Substitutions in a nanobody against a Helicobacter CheX-like protein

An aspartate stands out beside a leucine-rich, largely helical patch on the target, a chemotaxis phosphatase CheX-like domain-containing protein from Helicobacter. All complexes described here are models, and the outcomes are predicted from them rather than measured.

Target sequence: MLDKIIKNAFKQAIEDTLGKTPQVLDEKILEGFLSGIDIVYNDGDKNTITFISTREFLEKFGNGLLGEEDFDELALKDLSQELANLTIGLAKVLAVTEGVRFNISTPKVYGFGEFKDSSSKSLNFALEGARCSLFIHI

Starting nanobody: EVQLVESGGGVVQPGRSLRLSCAASGFHIVLFSMHWVRQAPGKGLEWIGNINNLGRTNYNPSLKSLVTISRDDSTNTLYLQMNSLRAEDTAIYYCARSPALRGEFDYWGKGTLVTVSS

Computed backbone of the complex, before any changes:
Amino acid sequence: MLDKIIKNAFKQAIEDTLGKTPQVLDEKILEGFLSGIDIVYNDGDKNTITFISTREFLEKFGNGLLGEEDFDELALKDLSQELANLTIGLAKVLAVTEGVRFNISTPKVYGFGEFKDSSSKSLNFALEGARCSLFIHI
Amino acid sequence: EVQLVESGGGVVQPGRSLRLSCAASGFHIVLFSMHWVRQAPGKGLEWIGNINNLGRTNYNPSLKSLVTISRDDSTNTLYLQMNSLRAEDTAIYYCARSPALRGEFDYWGKGTLVTVSS
Repeated sequence: MLDKIIKNAFKQAIEDTLGKTPQVLDEKILEGFLSGIDIVYNDGDKNTITFISTREFLEKFGNGLLGEEDFDELALKDLSQELANLTIGLAKVLAVTEGVRFNISTPKVYGFGEFKDSSSKSLNFALEGARCSLFIHI
Repeated sequence: EVQLVESGGGVVQPGRSLRLSCAASGFHIVLFSMHWVRQAPGKGLEWIGNINNLGRTNYNPSLKSLVTISRDDSTNTLYLQMNSLRAEDTAIYYCARSPALRGEFDYWGKGTLVTVSS
């Protein structure tokens, strides 16, 4: 349920902001710019969503969103955070139609690094070859 | 197709309150920064304020005590509440969209006329 909602939110957020539709893939990436955001339910349960984006993905995202090029590391971190904000912010709206309500945290930005995926469900995307993976932690 | 349609304008007496609506279609307002702007007869555009994708509002300091911007994400609608209306608040009121982080307004509504008159 949540994974379908988040998948649709990611696709729609990219479509609304960039006018492009990302491809859905099975292959995950484990290295890139990392951001995390929490979904918190009324009963206190939560899911953490980890976003991993390649430099190329964030450059395409930033170019489409802002009309800018040549982003430095600080700007790429800001774009990683904004991608999480937009995706999960829209997921919250879409979730209402599915009878699901939750709150969202301010995303945490971890910078460029490697993520160890042990048992998390992943959603994997390509935008003109550039990659982004989302990991859903219960 | 992106569209913004304002409504709720009309003739209103000084001292009264009025709520304007902006119905958005073709995109989700939660993904953008949404703005209200007005233009009084014979004058330039005056920015009223915005609500960003995170729900935070900013206002023109000269209007801050008189206006409130809100949105309803479920109906994709932006609102402007105006209180204690004065004759100088007579204007065409527009909603406009900008990217979430920063950027120029890319879409505008047609506007709705508010006339504050006895």

Residues are numbered sequentially along each chain, not by an antibody scheme. In the starting model, the binder's CDR1 loop meets that aspartate, target D16, and nearby residues including L86 and L90. CDR2 lies against target E82, N85 and L86, while CDR3 reaches target L65, L66, E68 and E82. Each design is made from, and compared with, the best one so far, called the baseline.

The first design combines N53H in CDR2 with L101G in CDR3. Binder N53 hydrogen-bonds to target E82 and rests on L86, while binder L101 lies against target L65, L66 and E82. Computed binding goes down sharply. No reliable pose emerges. Losing the leucine's nonpolar surface is a plausible cause, though the pair does not separate the two effects.

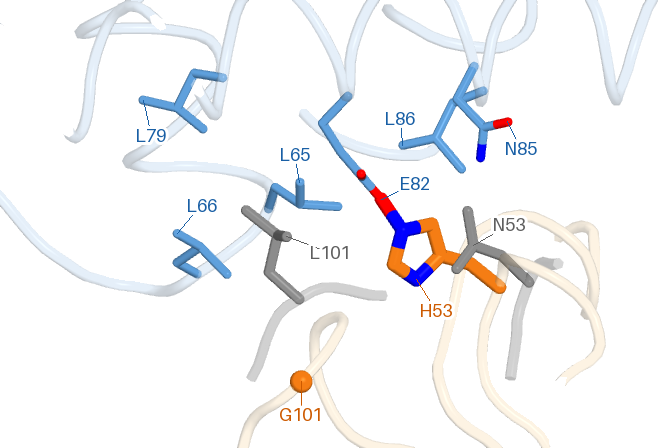
N53H and L101G near target L65, L66, E82 and L86, with old side chains in gray, new ones in orange and target residues in blue. In every panel, a dashed line is a polar contact in that particular model; the description keeps to bonds found in a majority of the models.

H28W enlarges a CDR1 histidine that touches target Q12 and L90 and hydrogen-bonds to D16 through both side chain and backbone. The predicted effect is strongly negative. The binder cannot be placed with confidence, perhaps because the fused rings of tryptophan fit poorly in the space histidine occupies.

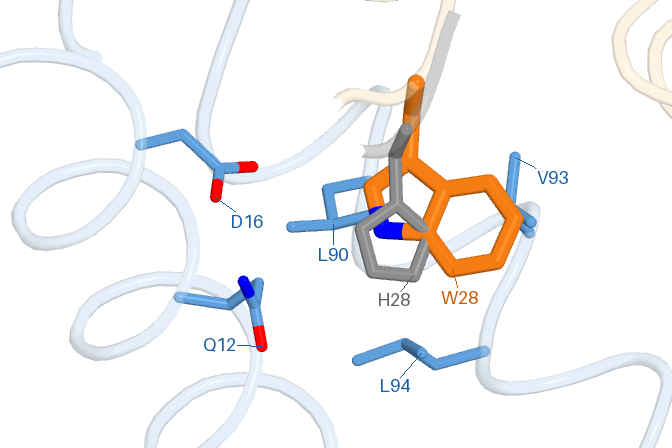
H28W with target Q12, D16, L90, V93 and L94.

F27R and H28K put positive charges in CDR1, replacing a phenylalanine that grazes target D16 and the histidine bonded to it. This design is a much poorer predicted binder. Its contacts are uncertain, but basic side chains near the aspartate apparently do not make up for the rings removed.

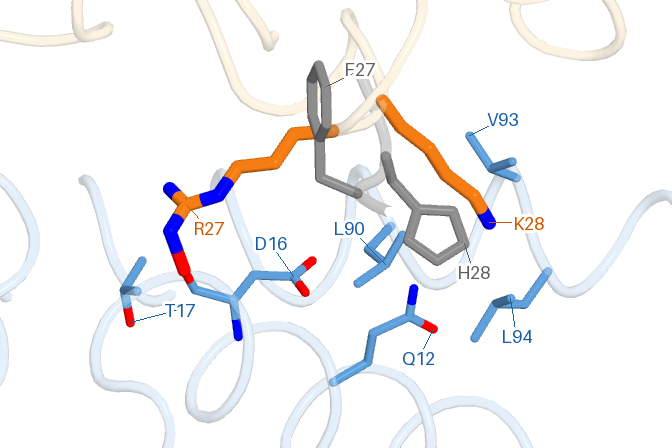
F27R and H28K with target Q12, D16, T17 and L90.

N53I replaces the amide that bonds to target E82, and A100L enlarges a CDR3 alanine in faint contact with target E82 and L86. The modelled interface deteriorates greatly, leaving no dependable pose. Isoleucine's side chain cannot hydrogen-bond, and leucine may crowd the target helix; either could be responsible.

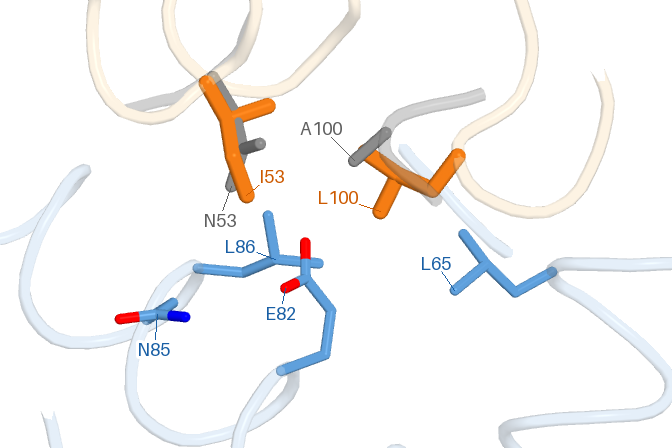
N53I and A100L laid onto the baseline pose, with target L65, E82, N85 and L86.

The next design pairs H28Y with L101G, changing the histidine beside target Q12, D16 and L90 and the leucine against target L65, L66 and E82. The combination is predicted to be harmful. Without a trustworthy pose, neither substitution can be singled out, although L101G is shared with the unfavorable first design.

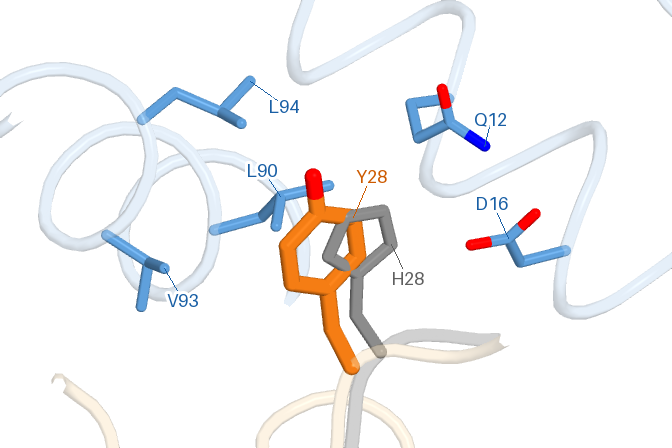
H28Y with target Q12, D16, L90, V93 and L94.

L54P introduces proline where a CDR2 leucine leans on target N85, and P99V removes a CDR3 proline that brushes target L65. Computed binding falls steeply. The model settles on no clear arrangement. Because proline restricts the backbone, adding or removing one could reshape either loop.

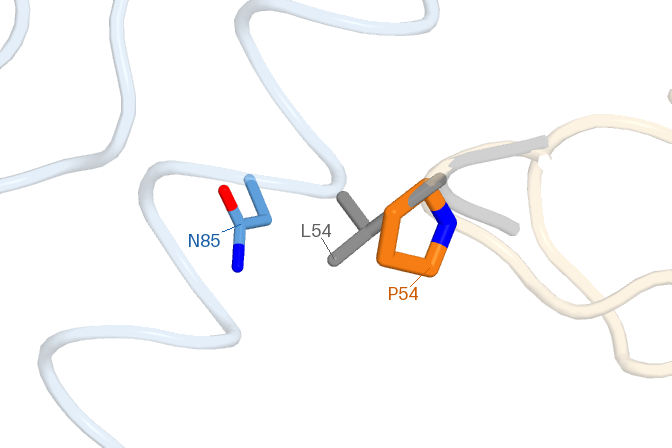
L54P superimposed on the baseline pose, with target N85.

L31W alters a CDR1 leucine nestled among target A13, D16, L86 and L90. The substitution is predicted to be very harmful. No convincing complex forms, and the likely explanation is that this recess between helices accommodates a leucine but not a broad, rigid indole.

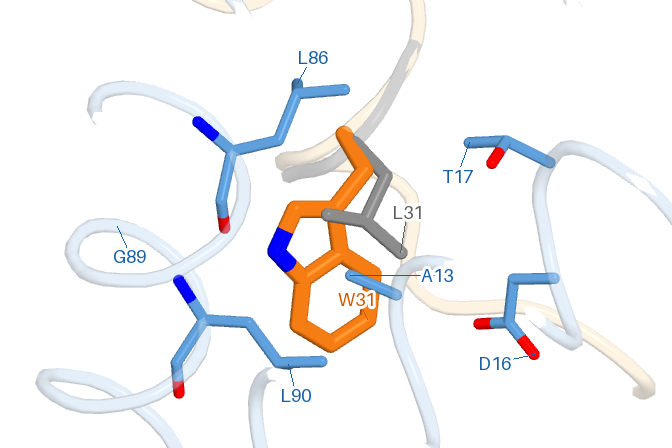
L31W laid onto the baseline pose, with target A13, D16, L86, G89 and L90.

L31D changes the same leucine, while R102K replaces a CDR3 arginine that touches target L66 and forms a salt bridge with E68. The effect on predicted binding is large and negative, and the pose is unresolved. Lysine preserves the charge, so suspicion falls mainly on the new aspartate, which would face the target's leucines and like-charged D16.

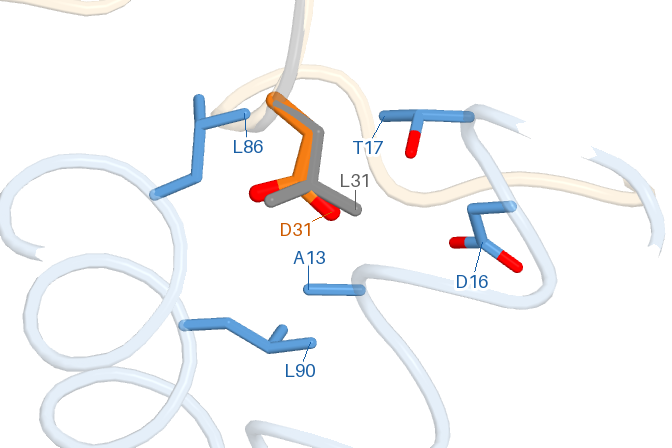
L31D superimposed on the baseline pose, with target A13, D16, L86 and L90.

A100P and F105I both lie in CDR3, where the alanine only skims target E82 and L86 and the phenylalanine makes no lasting target contact. The modelled interface improves, and both substitutions enter the baseline. Binder P100 now sits against target L65 and L86, whereas binder I105 has no steady partner on the target. The proline ring may add nonpolar contact while stiffening the loop, but an indirect contribution from I105 cannot be excluded.

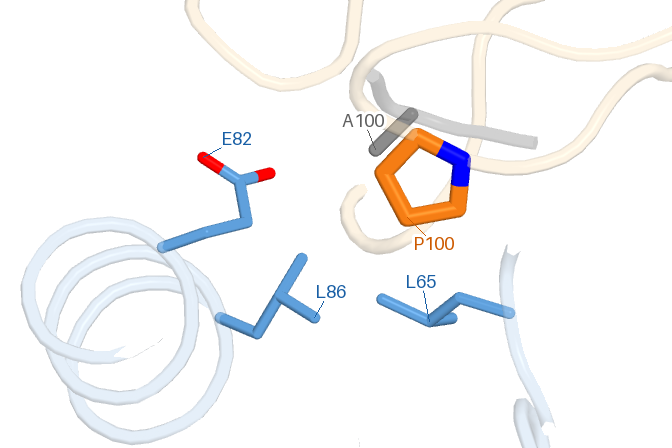
A100P with target L65, E82 and L86.

L31Y and L54F exchange two binder leucines for aromatic residues, the first among target A13, D16, L86 and L90, the second against target N85. The result is a far poorer predicted binder, with no reliable placement. Crowding at position 31 would agree with the tryptophan result, although the change at 54 may also cost something.

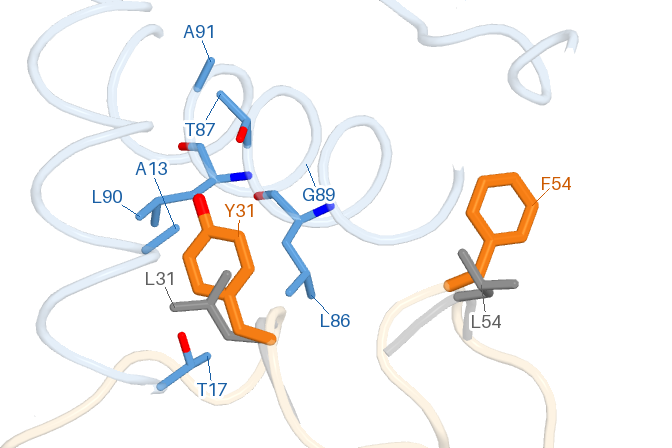
L31Y and L54F laid onto the baseline pose, with target A13, T17, L86, G89 and L90.

H28Y is now made alone, replacing the histidine that contacts target Q12 and L90 and bonds to D16. Computed binding goes up greatly, and the tyrosine is carried forward. It retains the Q12 and L90 contacts and the backbone hydrogen bond to D16, and also reaches target L94. The side-chain bond to D16 disappears, as does the salt bridge from binder R102 to target E68. Wider coverage of the leucine patch appears to outweigh these losses. The earlier setback with H28Y may therefore reflect L101G, though the baseline also differs.

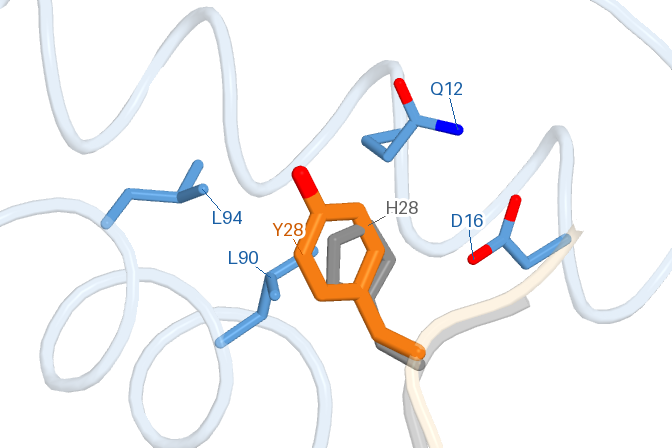
H28Y with target Q12, D16, L90 and L94.

N53H and N58S change two CDR2 asparagines. The first bonds to target E82 and rests on L86; the second has no persistent target contact. The predicted effect is positive, and both join the baseline. Binder H53 makes the same contacts as the asparagine, and S58 gains none, so the contacts do not explain the improvement. Histidine is evidently acceptable here, which again points toward L101G in the first design.

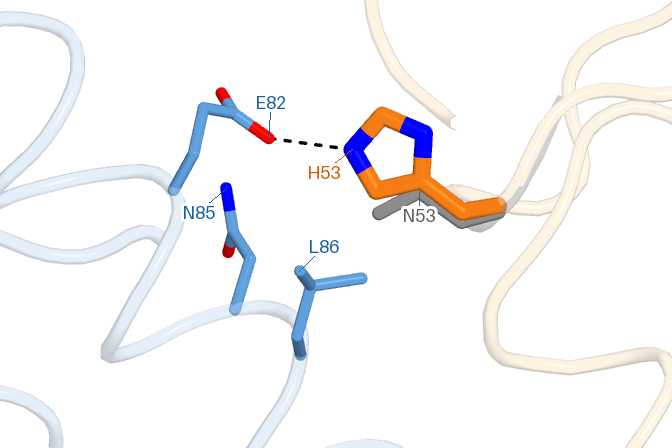
N53H with target E82, N85 and L86.

F32W enlarges a CDR1 phenylalanine lying on target D16 and T17, and L54T shortens the leucine against target N85. The modelled interface deteriorates markedly. Binder W32 only grazes target D16, while binder T54 still meets N85. Binder V30 gains contact with target G89, but binder Y28 loses its backbone bond to D16. These shifts suggest that the larger ring displaces CDR1, although its effect is not isolated.

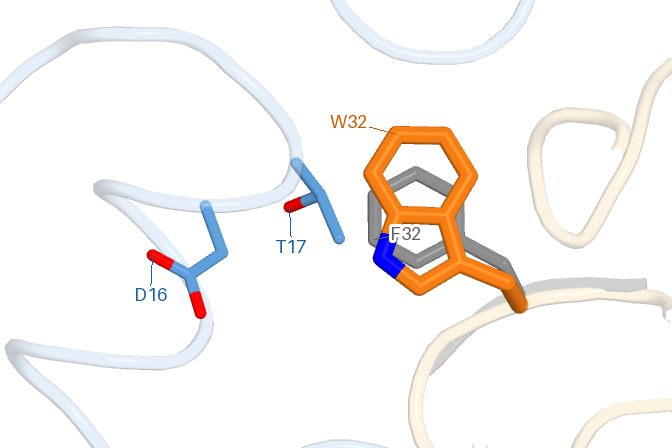
F32W with target D16 and T17.

G26Y and Y28G move a tyrosine along CDR1. The original glycine brushes target D16, while the original tyrosine covers target Q12, L90 and L94 and bonds to D16 through the backbone. Computed binding drops a long way, and no credible pose remains. A ring at 26 probably cannot replace the packing at 28, and relocating glycine may also alter the loop's shape.

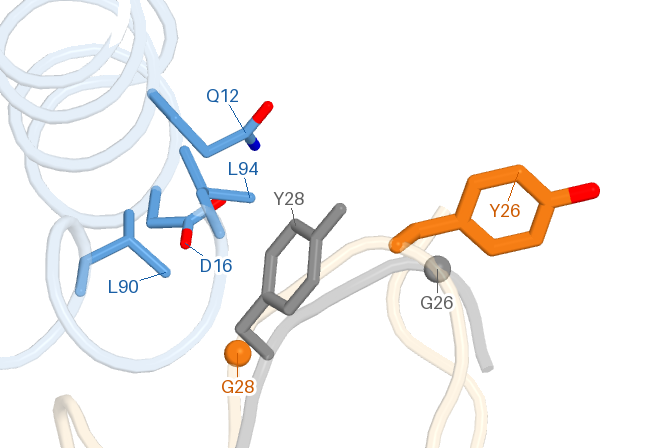
G26Y and Y28G with target Q12, D16, L90 and L94.

H53L puts a nonpolar side chain in place of the histidine that bonds to target E82 and touches L86. It is predicted to be strongly harmful. The leucine makes only glancing contact with either residue. In addition, binder Y28 loses its backbone bond to target D16, and binder F32 leaves target T17. The bond to E82 may thus help seat the whole binder, consistent with the design containing N53I.

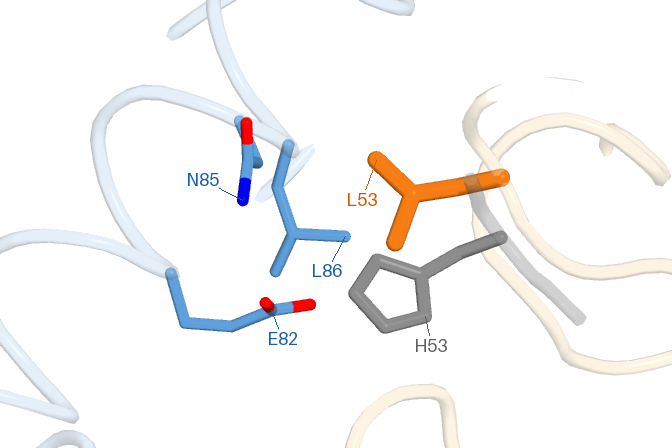
H53L with target E82, N85 and L86.

G26A changes the glycine that skims target D16, and R102Y replaces an arginine that now lies against target L65 and L66 and hydrogen-bonds to the L66 backbone. This design is a poorer predicted binder. Binder A26 has no steady target contact, and Y102 retains only the packing against target L66. Arginine's reach and hydrogen-bond donors may suit this helix end better, though the alanine could also contribute.

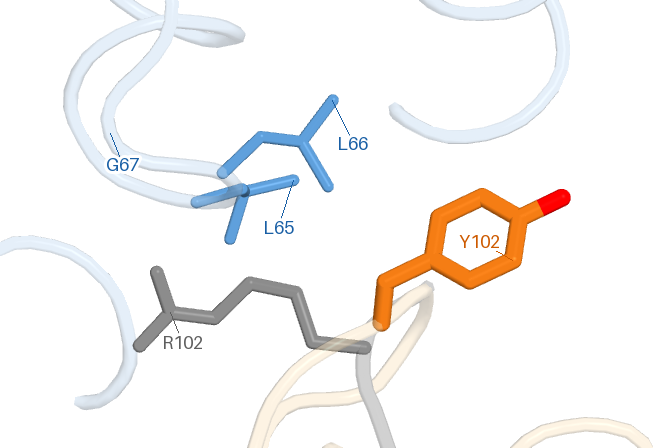
R102Y with target L65, L66 and G67.

Y28H restores histidine where tyrosine covers target Q12, L90 and L94, and L101G removes the side chain resting on target L66 and E82. Computed binding goes down. Binder H28 hydrogen-bonds to target Q12 and D16 and keeps the backbone bond and L90 contact, but misses L94. Binder G101 scarcely reaches target L66, while binder H53 adds packing against E82. The added contacts seem insufficient to repay the lost nonpolar ones.

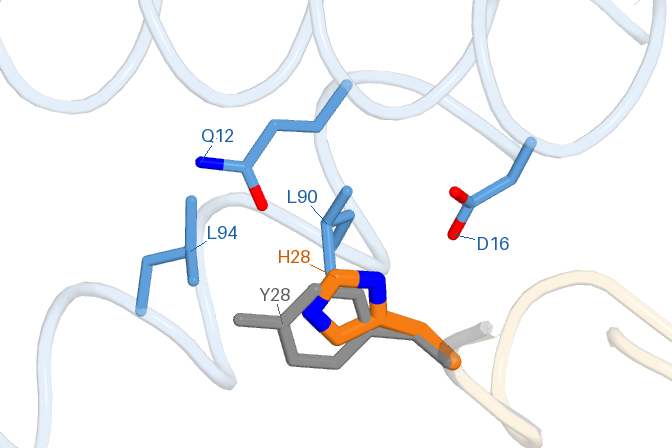
Y28H with target Q12, D16, L90 and L94.

The best design overall carries H28Y, N53H, N58S, A100P and F105I. It is a much better predicted binder than the starting nanobody, and its interface is modelled with confidence.

Final sequence: EVQLVESGGGVVQPGRSLRLSCAASGFYIVLFSMHWVRQAPGKGLEWIGNINHLGRTSYNPSLKSLVTISRDDSTNTLYLQMNSLRAEDTAIYYCARSPPLRGEIDYWGKGTLVTVSS

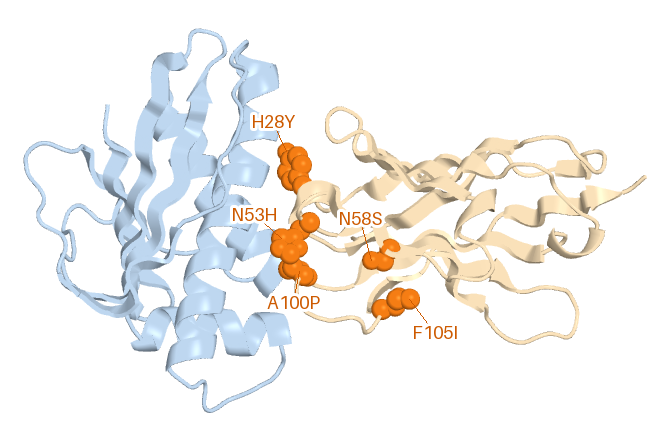
The whole final complex, with the target in pale blue, the binder in pale orange and side chains that differ from the start as orange spheres.

The predictions favor a binder that covers the target's leucines with closely fitting side chains while keeping hydrogen bonds to target D16 and E82. In CDR1, this means tyrosine at 28 against target L90 and L94, the only gain traced to a single substitution, together with leucine at 31 between the helices and phenylalanine at 32 over target D16 and T17. Binder V30 and framework D73 both touch target V93, but neither is varied.

In CDR2, the models favor a hydrogen-bond donor at 53 facing target E82, such as histidine or asparagine, and retain leucine at 54 beside target N85. In CDR3, they favor proline at 100 against target T17, L65 and L86, leucine at 101 against target L66 and E82, and arginine at 102 reaching the target L66 backbone. The preferences at 32, 54 and in CDR3 are less certain because they rest on paired substitutions. The salt bridge to target E68 appears dispensable.

The predictions argue most directly against tryptophan at binder position 28 or 31 and leucine at 53. Paired substitutions also count against lysine or glycine at 28, aspartate or tyrosine at 31, tryptophan at 32 and glycine at 101.